The target is ribonuclease HII from Rhodococcus opacus.

Target sequence: MTSWPPRIVIRRSSGLRTMESALVRSGLGPVAGVDEAGRGACAGPLVVAACVLAPKPYPALARLDDSKKLTERTREELFPAITRLAVAWSVVSFPADEVDRMGVHVANIEGMRRAVAGLTTTPGYVLTDGFRVPGLPAPSLPVIGGDAAAACIAAASVLAKVSRDRVMVAMDETHPGYGFAIHKGYNTPAHLAALEVLGPCPEHRRSWSNVAALLHRVDNSSGSAR

Starting nanobody, numbered sequentially along the chain: EVQLVESGGGVVQPGGSLRLSCAASGFTFSSKWMSWVRQAPGKGPEWVSWISHDSSAKFYADSVKGRFTISRDNSKNTLYLQMNSLRPEDTALYYCATDLNISSDLPSSSQGTLVTVSS

Computed backbone of the complex, before any changes:
Amino acid sequence: MTSWPPRIVIRRSSGLRTMESALVRSGLGPVAGVDEAGRGACAGPLVVAACVLAPKPYPALARLDDSKKLTERTREELFPAITRLAVAWSVVSFPADEVDRMGVHVANIEGMRRAVAGLTTTPGYVLTDGFRVPGLPAPSLPVIGGDAAAACIAAASVLAKVSRDRVMVAMDETHPGYGFAIHKGYNTPAHLAALEVLGPCPEHRRSWSNVAALLHRVDNSSGSAR
Amino acid sequence: EVQLVESGGGVVQPGGSLRLSCAASGFTFSSKWMSWVRQAPGKGPEWVSWISHDSSAKFYADSVKGRFTISRDNSKNTLYLQMNSLRPEDTALYYCATDLNISSDLPSSSQGTLVTVSS
């Protein structure tokens, strides 16, 4: 009987690549990572991304290996490097009114399916950030804190976050006074204060309790019954 | 089946103008947010502009602000991009998409329209 445990080489310089390397060595590559941005926001789109990295070092992507929170500037610098160097990637989105119609959890799961389906390289395995996703075209594993544990998830996280943040910055110009360029549609004290003064705009998720309450006040000014 | 047919591309001199069109079918156009995406040779795709279903919100990438105008005609199921003061760096394959969908490859639902700005 051959001795156990399995030989897994964990290199400190490739810390986020351990899961992908093990899957590729087991014949389960290519490995796709999937993550979303904006699930918790009360305004703006839900954005989901998938990314496949080759089983090779990427010096230009070394900052994905930082377990600390990436800055907005660092994400913006990583985004073009990922889109240039990744084997395949896909970003899908649901605007606020579609998130309202579907419900955020259903939209997130469907977004993860669509992001993987948008990959031109068929994955042999999928790593998802925190969510079990039924109906993927390959075996999958939910990874809690996946953007800190797997490079392909970290890359997907950057793609989703930067894509969403660019929309929110542009939205601040169209709907000034909410602070969208700063809080990116999340429930900060500044955002909640702006909602009290300005009321919701069309980019707010109407099904969210704080937004729905404000919309009832507006609708009642034009309706017959309360 | 979703179909998006882009047209209006061509070759122009720097400083010139083009108007792109995107004819949509296979879905309720008036209920969907629409976007223009471009991909320059050897570069990744870039969002150019995004418009709400009723045109009440319009968004532009910084690189095109003040030069490009997105619009739509829901009665004709058509999306437009008016491009003025064109520069060589605007040379790209342009395509429309529903929502903010973007990927490493052109969606199978569109072919795009090529814009070339050269002196």

All structures and binding outcomes here come from prediction rather than measurement.

## Variant 1: position 50

The predicted outcome for Trp50Tyr, with the starting nanobody as the baseline, is probably a loss. Binder Trp50, at the edge of CDR2, rests against target Val167. The smaller tyrosine ring may cover this hydrophobic residue less well, although the variant cannot be placed reliably on the target.

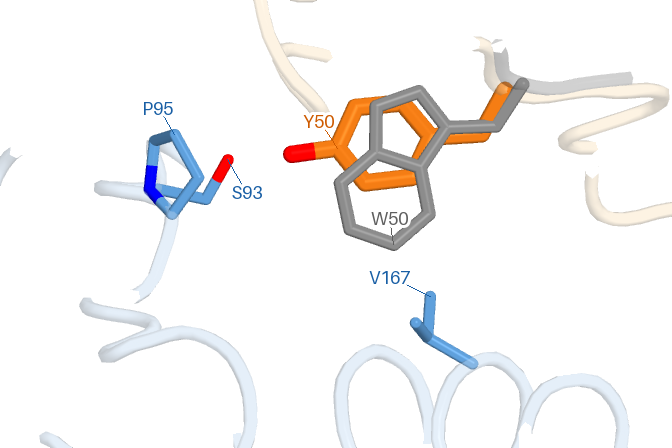
Trp50Tyr is shown with target Ser93, Pro95 and Val167, with the old side chain gray, the new one orange and target residues blue. The close-ups each come from a single predicted structure, whose polar contacts are dashed; a bond that most other predictions lack is treated as absent in the text.

## Variant 2: position 104

According to the model, Ser104Val likely diminishes binding. In CDR3, Ser104 pairs its backbone with that of target strand residue Trp89 and also hydrogen-bonds to that backbone through its hydroxyl. The variant has no dependable pose, but valine's lack of a hydroxyl is a plausible cause.

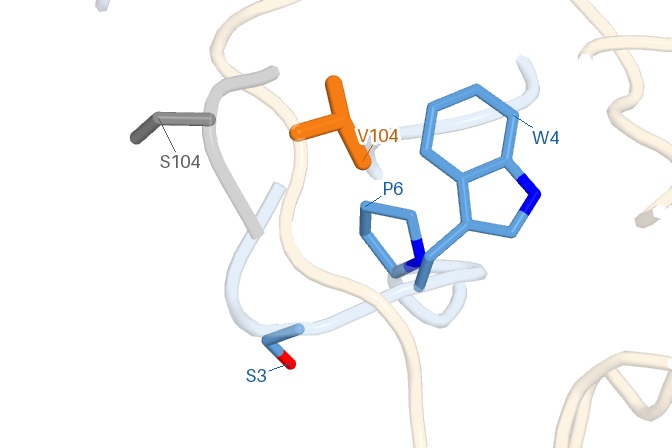
Ser104Val is shown with target Ser3, Trp4 and Pro6, with the baseline overlaid on the variant's pose.

## Variant 3: positions 32, 100 and 102

With Lys32Tyr, Leu100Arg and Ile102His, the modelled complex weakens. In the baseline, Lys32 of CDR1 forms a salt bridge with target Glu98, Leu100 contacts target Ser93 and Val167, and Ile102 lies against target Trp89 and Val91. Removing the charge or making either hydrophobic position polar could be responsible, and the new contacts are uncertain.

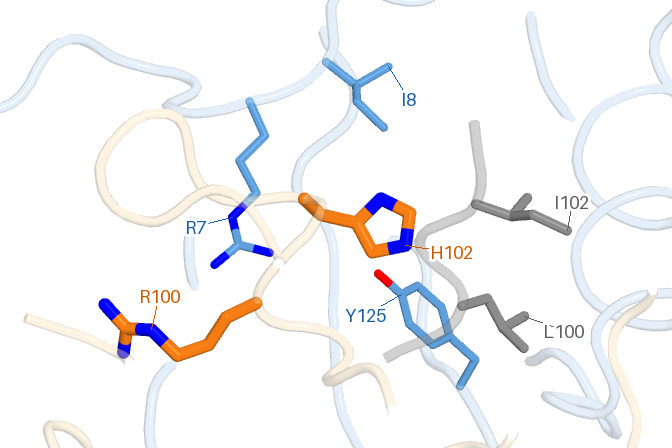
Ile102His and Leu100Arg are shown with target Arg7, Ile8 and Tyr125, with the baseline overlaid on the variant's pose.

## Variant 4: position 101

The Asn101Asp mutant is expected to bind less avidly than the baseline. Binder Asn101 touches target Val92 and hydrogen-bonds to the backbone of Ser93. Aspartate is similar in shape, so its negative charge may be unwelcome beside this strand, though there is no reliable pose to confirm it.

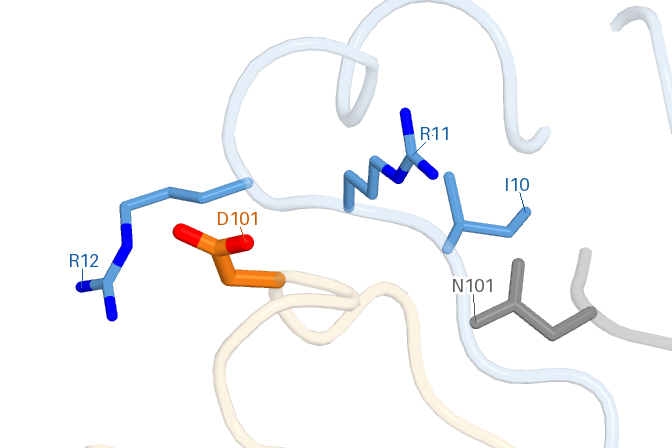
Asn101Asp is shown with target Ile10, Arg11 and Arg12, with the baseline overlaid on the variant's pose.

## Variant 5: positions 33, 100 and 103

Carrying Trp33Arg, Leu100Met and Ser103Met, the binder is predicted to engage the target less readily. The mutations replace the ring that meets target Pro95 and Glu203, the leucine against target Val167 and the serine beside target Ser90. The variant's placement is uncertain, and no single mutation can be blamed.

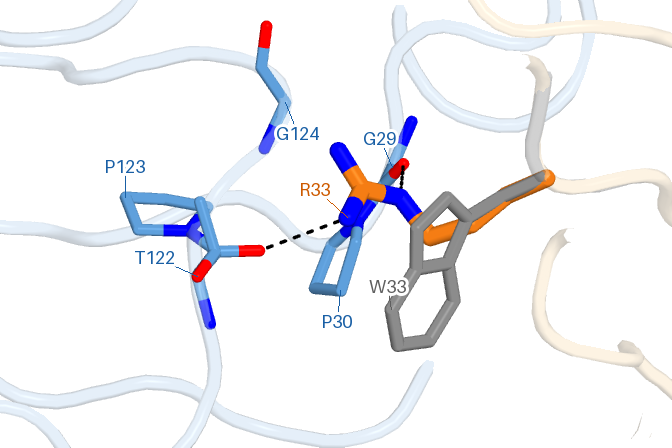
Trp33Arg is shown with target Gly29, Pro30 and Thr122 to Gly124, with the baseline overlaid on the variant's pose.

## Variant 6: position 56

The computed outcome for Ser56Asn, relative to the baseline, is a loss. Ser56 in CDR2 only grazes target Thr174, and the asparagine variant has no trustworthy pose. The contacts do not explain this result.

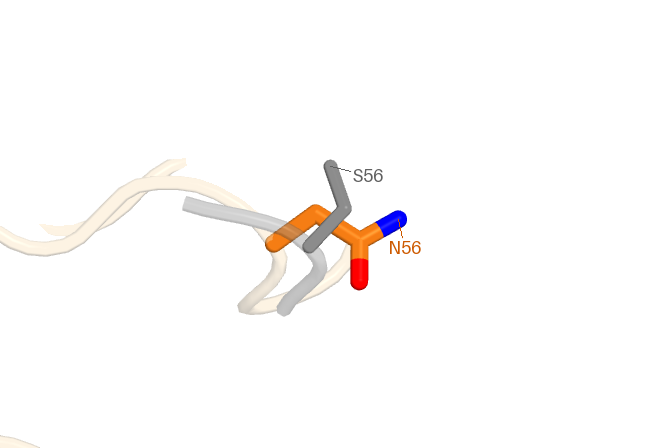
Ser56Asn is shown with no target residue near enough to draw.

## Variant 7: positions 33, 100 and 102

The model indicates that Trp33Tyr, Leu100Tyr and Ile102Leu together likely reduce binding. They shrink the ring against target Pro95 and reshape two CDR3 side chains along the target strand from Trp89 to Ser93. A poorer fit along that strand is possible, but the new arrangement is unresolved.

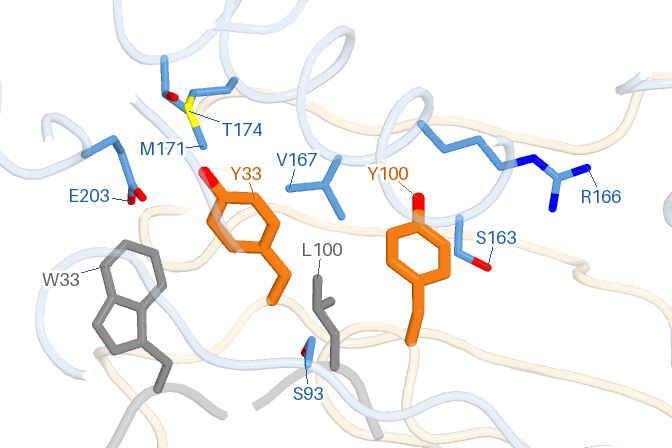
Leu100Tyr and Trp33Tyr are shown with target residues including Ser93, Val167, Met171 and Glu203.

## Variant 8: positions 99, 102 and 104

Owing to Asp99Gln, Ile102Phe and Ser104Met, the predicted complex weakens. Binder Asp99 only brushes target Ser93 and Pro95, whereas Ile102 and Ser104 lie directly against target Trp89. No convincing pose emerges. Methionine, like valine, removes the hydroxyl at 104, which may contribute.

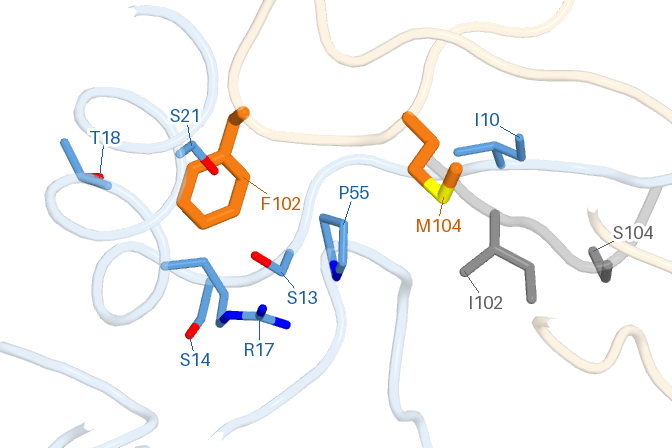
Ile102Phe and Ser104Met are shown with target residues including Ile10, Arg17 and Pro55, with the baseline overlaid on the variant's pose.

## Variant 9: position 33

The Trp33Tyr mutant is expected to bind more avidly than the baseline. Tryptophan here rests on target Pro95 and Glu203. Tyrosine keeps the proline contact and hydrogen-bonds to Glu203, suggesting that a ring tipped with a hydroxyl suits this mixed nonpolar and acidic patch. The gain comes even though binder Asn101 loses its hydrogen bond to target Ser93.

Trp33Tyr enters the baseline. Its benefit alone implies that the loss in variant 7 involves the accompanying mutations.

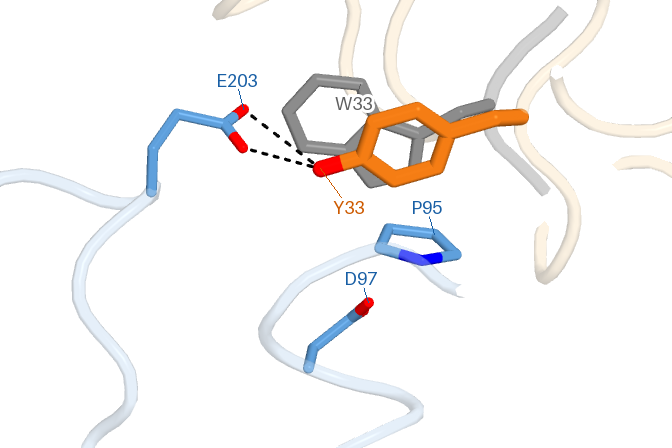
Trp33Tyr is shown with target Pro95, Asp97 and Glu203.

## Variant 10: positions 56, 102 and 104

With Ser56Glu, Ile102Trp and Ser104Trp, the binder is predicted to bind far less readily. Binder Ser56 now lies at the fringe of target His175 and Glu203, where a glutamate could meet charge repulsion. The tryptophans may crowd the backbone pairing with target Trp89 and Val91, and the hydroxyl at 104 is again removed. Without a reliable pose, these explanations remain tentative.

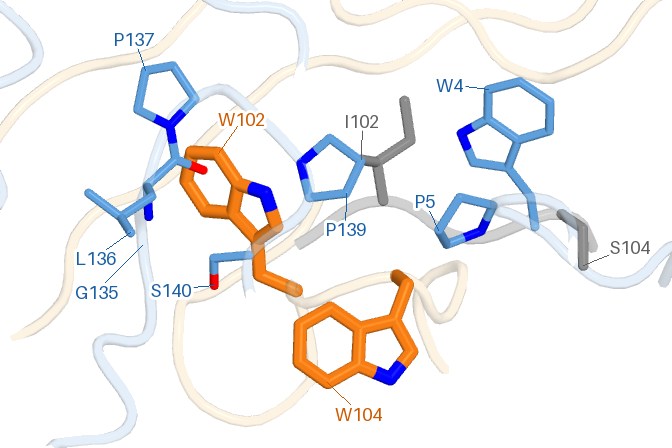
Ser104Trp and Ile102Trp are shown with target residues including Trp4, Leu136 and Pro139, with the baseline overlaid on the variant's pose.

## Variant 11: positions 52, 101 and 102

With Ser52Thr, Asn101Thr and Ile102Tyr, predicted affinity rises far above the baseline. Binder Tyr102 preserves isoleucine's contacts with target Trp89 and Val91, including the backbone pairing with Val91. It also reaches the target's helical residues Phe79 and Ser163, hydrogen-bonding to the latter. Thr101 touches the target strand more lightly than asparagine does, and Thr52, like serine, only skims target Glu203.

Elsewhere, binder Leu100 trades packing against target Ser93 for backbone pairing with it. Binder Tyr33 and Trp50 gain packing against target Glu203 and Pro45, respectively, while binder Trp47 leaves Ser163. The reach and hydroxyl of Tyr102 offer a plausible explanation, but its contribution is not isolated. All three mutations are carried forward.

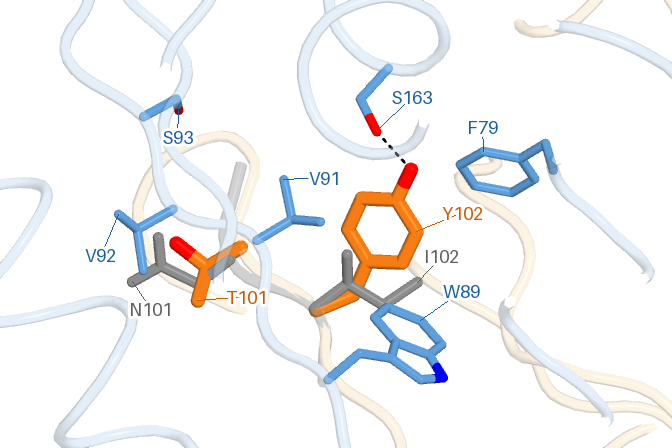
Ile102Tyr and Asn101Thr are shown with target Phe79, Trp89, Val91, Val92, Ser93 and Ser163.

## Variant 12: position 105

The predicted outcome for Asp105Asn, compared with the baseline, is a gain. At this CDR3 position, both side chains touch and hydrogen-bond to target Thr120, so the local contacts do not explain the difference. A neutral amide may be easier to shield from water than a carboxylate, and binder Trp50 also gains contact with target Met171. Asp105Asn joins the baseline.

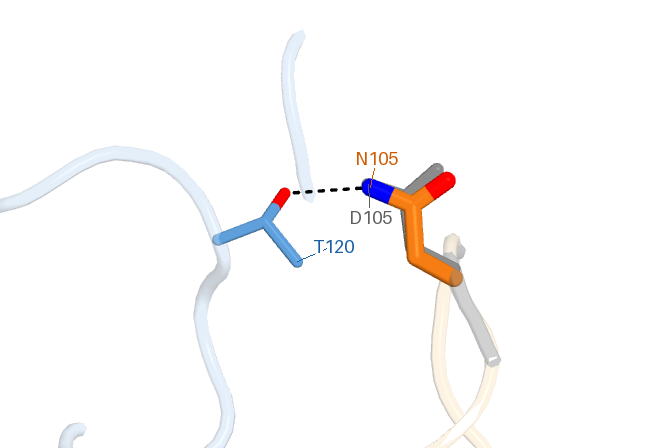
Asp105Asn is shown with target Thr120.

## Variant 13: position 52

According to the model, Thr52Tyr likely diminishes binding sharply. Binder Thr52 makes only glancing contact with target Glu203, and the tyrosine variant cannot be positioned with confidence. Since serine and threonine are both accommodated, there may be too little room for a ring.

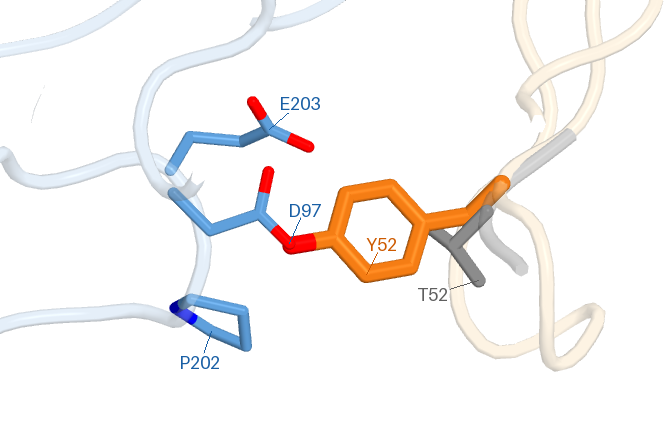
Thr52Tyr is shown with target Asp97, Pro202 and Glu203.

## Variant 14: position 33

Owing to Tyr33Lys, the modelled complex weakens greatly. The mutation removes the ring against target Pro95 and the hydroxyl bonded to target Glu203. Lysine could in principle pair with that glutamate, but no credible pose results, suggesting that positive charge cannot substitute for aromatic packing here.

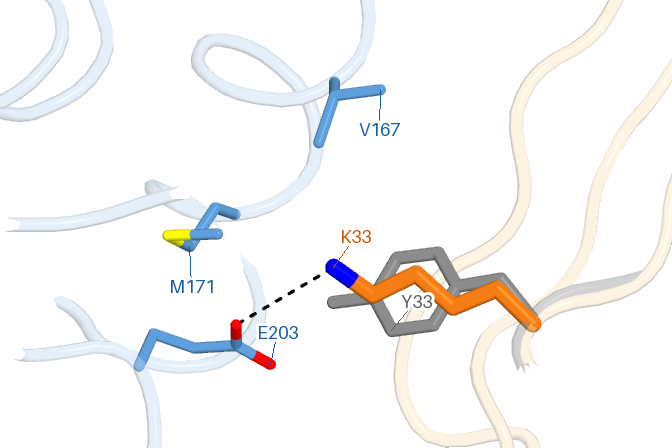
Tyr33Lys is shown with target Val167, Met171 and Glu203, with the baseline overlaid on the variant's pose.

## Variant 15: position 57

The Ala57Gln mutant is expected to bind less avidly than the baseline. Ala57 in CDR2 scarcely reaches target Thr174 and His175, whereas glutamine hydrogen-bonds to target His175 and Glu203 and contacts Pro202. However, binder framework residue Trp47 loses its packing against target Arg166 and Val167. The added polar contacts may not repay the loss on this helix.

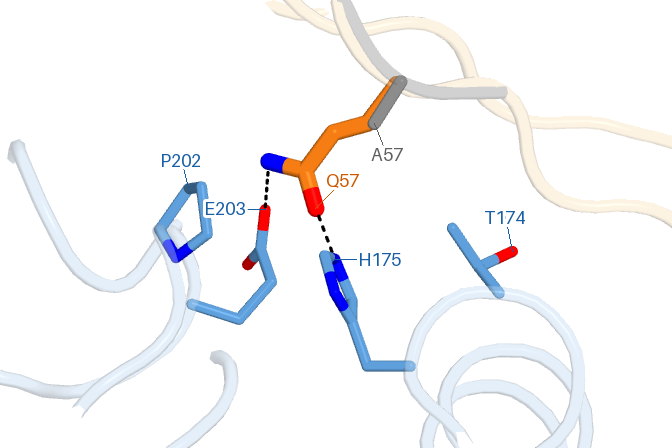
Ala57Gln is shown with target Thr174, His175, Pro202 and Glu203.

## Variant 16: positions 32, 33 and 102

Carrying Lys32Arg, Tyr33Trp and Tyr102Met, the binder is predicted to engage the target far less readily. Arg32 loses the salt bridge to target Glu98 while staying near the like charge of target Arg114. Trp33 touches target Pro95 and Glu203 without the hydrogen bond. Met102 keeps the backbone pairing but gives up packing against target Val91 and the bond to Ser163. Contacts also rearrange along the target helix around Ala170. The combined loss of polar interactions may account for the decline.

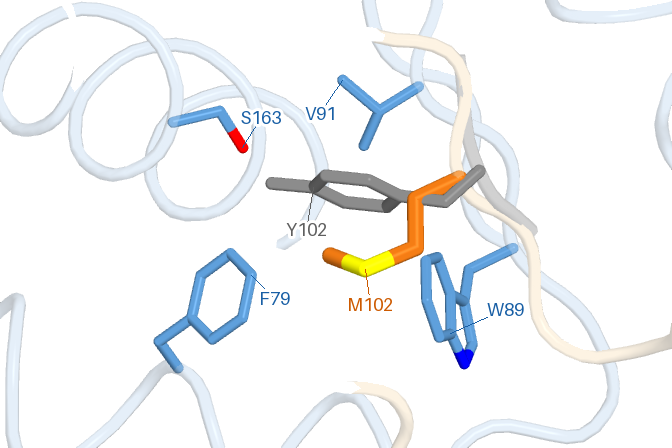
Tyr102Met is shown with target Phe79, Trp89, Val91 and Ser163.

## Variant 17: positions 33, 101 and 102

With Tyr33Trp, Thr101Gly and Tyr102Leu, predicted affinity sinks below the baseline. The pose shifts, and Trp33 meets target Pro45, Pro95, Val167 and Met171 without bonding to Glu203. Gly101 makes no consistent contact, and Leu102 no longer reaches target Phe79 or Ser163. Binder Lys32 also loses its salt bridge, while binder Asp54 approaches the like charge of target Glu203. The new hydrophobic contacts apparently fail to compensate.

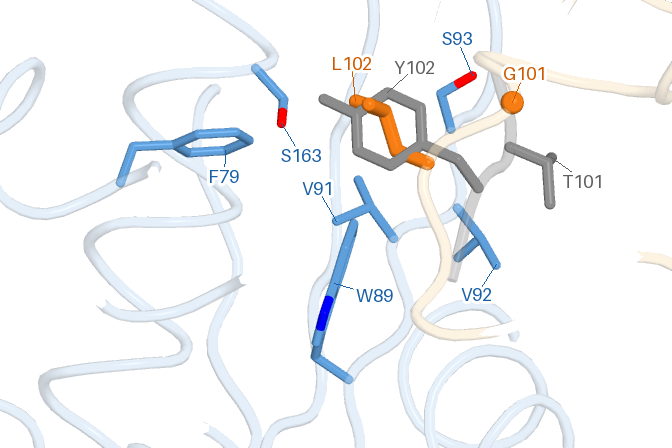
Tyr102Leu and Thr101Gly are shown with target Phe79, Trp89, Val91, Val92, Ser93 and Ser163.

## Final design and target preferences

The best design is variant 12, which carries Trp33Tyr, Ser52Thr, Asn101Thr, Ile102Tyr and Asp105Asn. It is predicted to bind far better than the starting nanobody, and its interface is modelled with moderate confidence.

Final sequence: EVQLVESGGGVVQPGGSLRLSCAASGFTFSSKYMSWVRQAPGKGPEWVSWITHDSSAKFYADSVKGRFTISRDNSKNTLYLQMNSLRPEDTALYYCATDLTYSSNLPSSSQGTLVTVSS

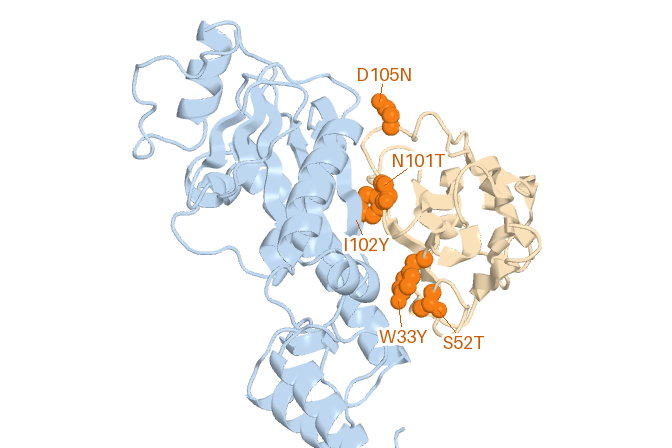
The final complex is shown with the target pale blue, the binder pale orange and side chains that differ from the start as orange spheres.

The predictions favor a CDR3 whose backbone at positions 100, 102 and 104 pairs with the target strand from Trp89 to Ser93. The preferred combination retains Leu100 and places Thr101 beside Tyr102, whose ring and hydroxyl reach target Phe79 and Ser163. It also keeps a small hydroxyl side chain at 104 and uses a neutral amide at 105, next to target Thr120.

Outside CDR3, the predictions favor Tyr33 spanning target Pro95 and Glu203, with Lys32 paired to target Glu98. Binder Trp47, Trp50 and Phe59 cover the target helix from Arg166 to Thr174, and binder Lys65 forms a salt bridge with its Glu173.

The predictions disfavor lysine at binder position 33, tyrosine at 52 and probably at 50, larger amides at 56 and 57, aspartate at 101 and removal of the hydroxyl at 104. They also suggest avoiding extra peripheral hydrogen bonds that come at the expense of aromatic packing on the target helix.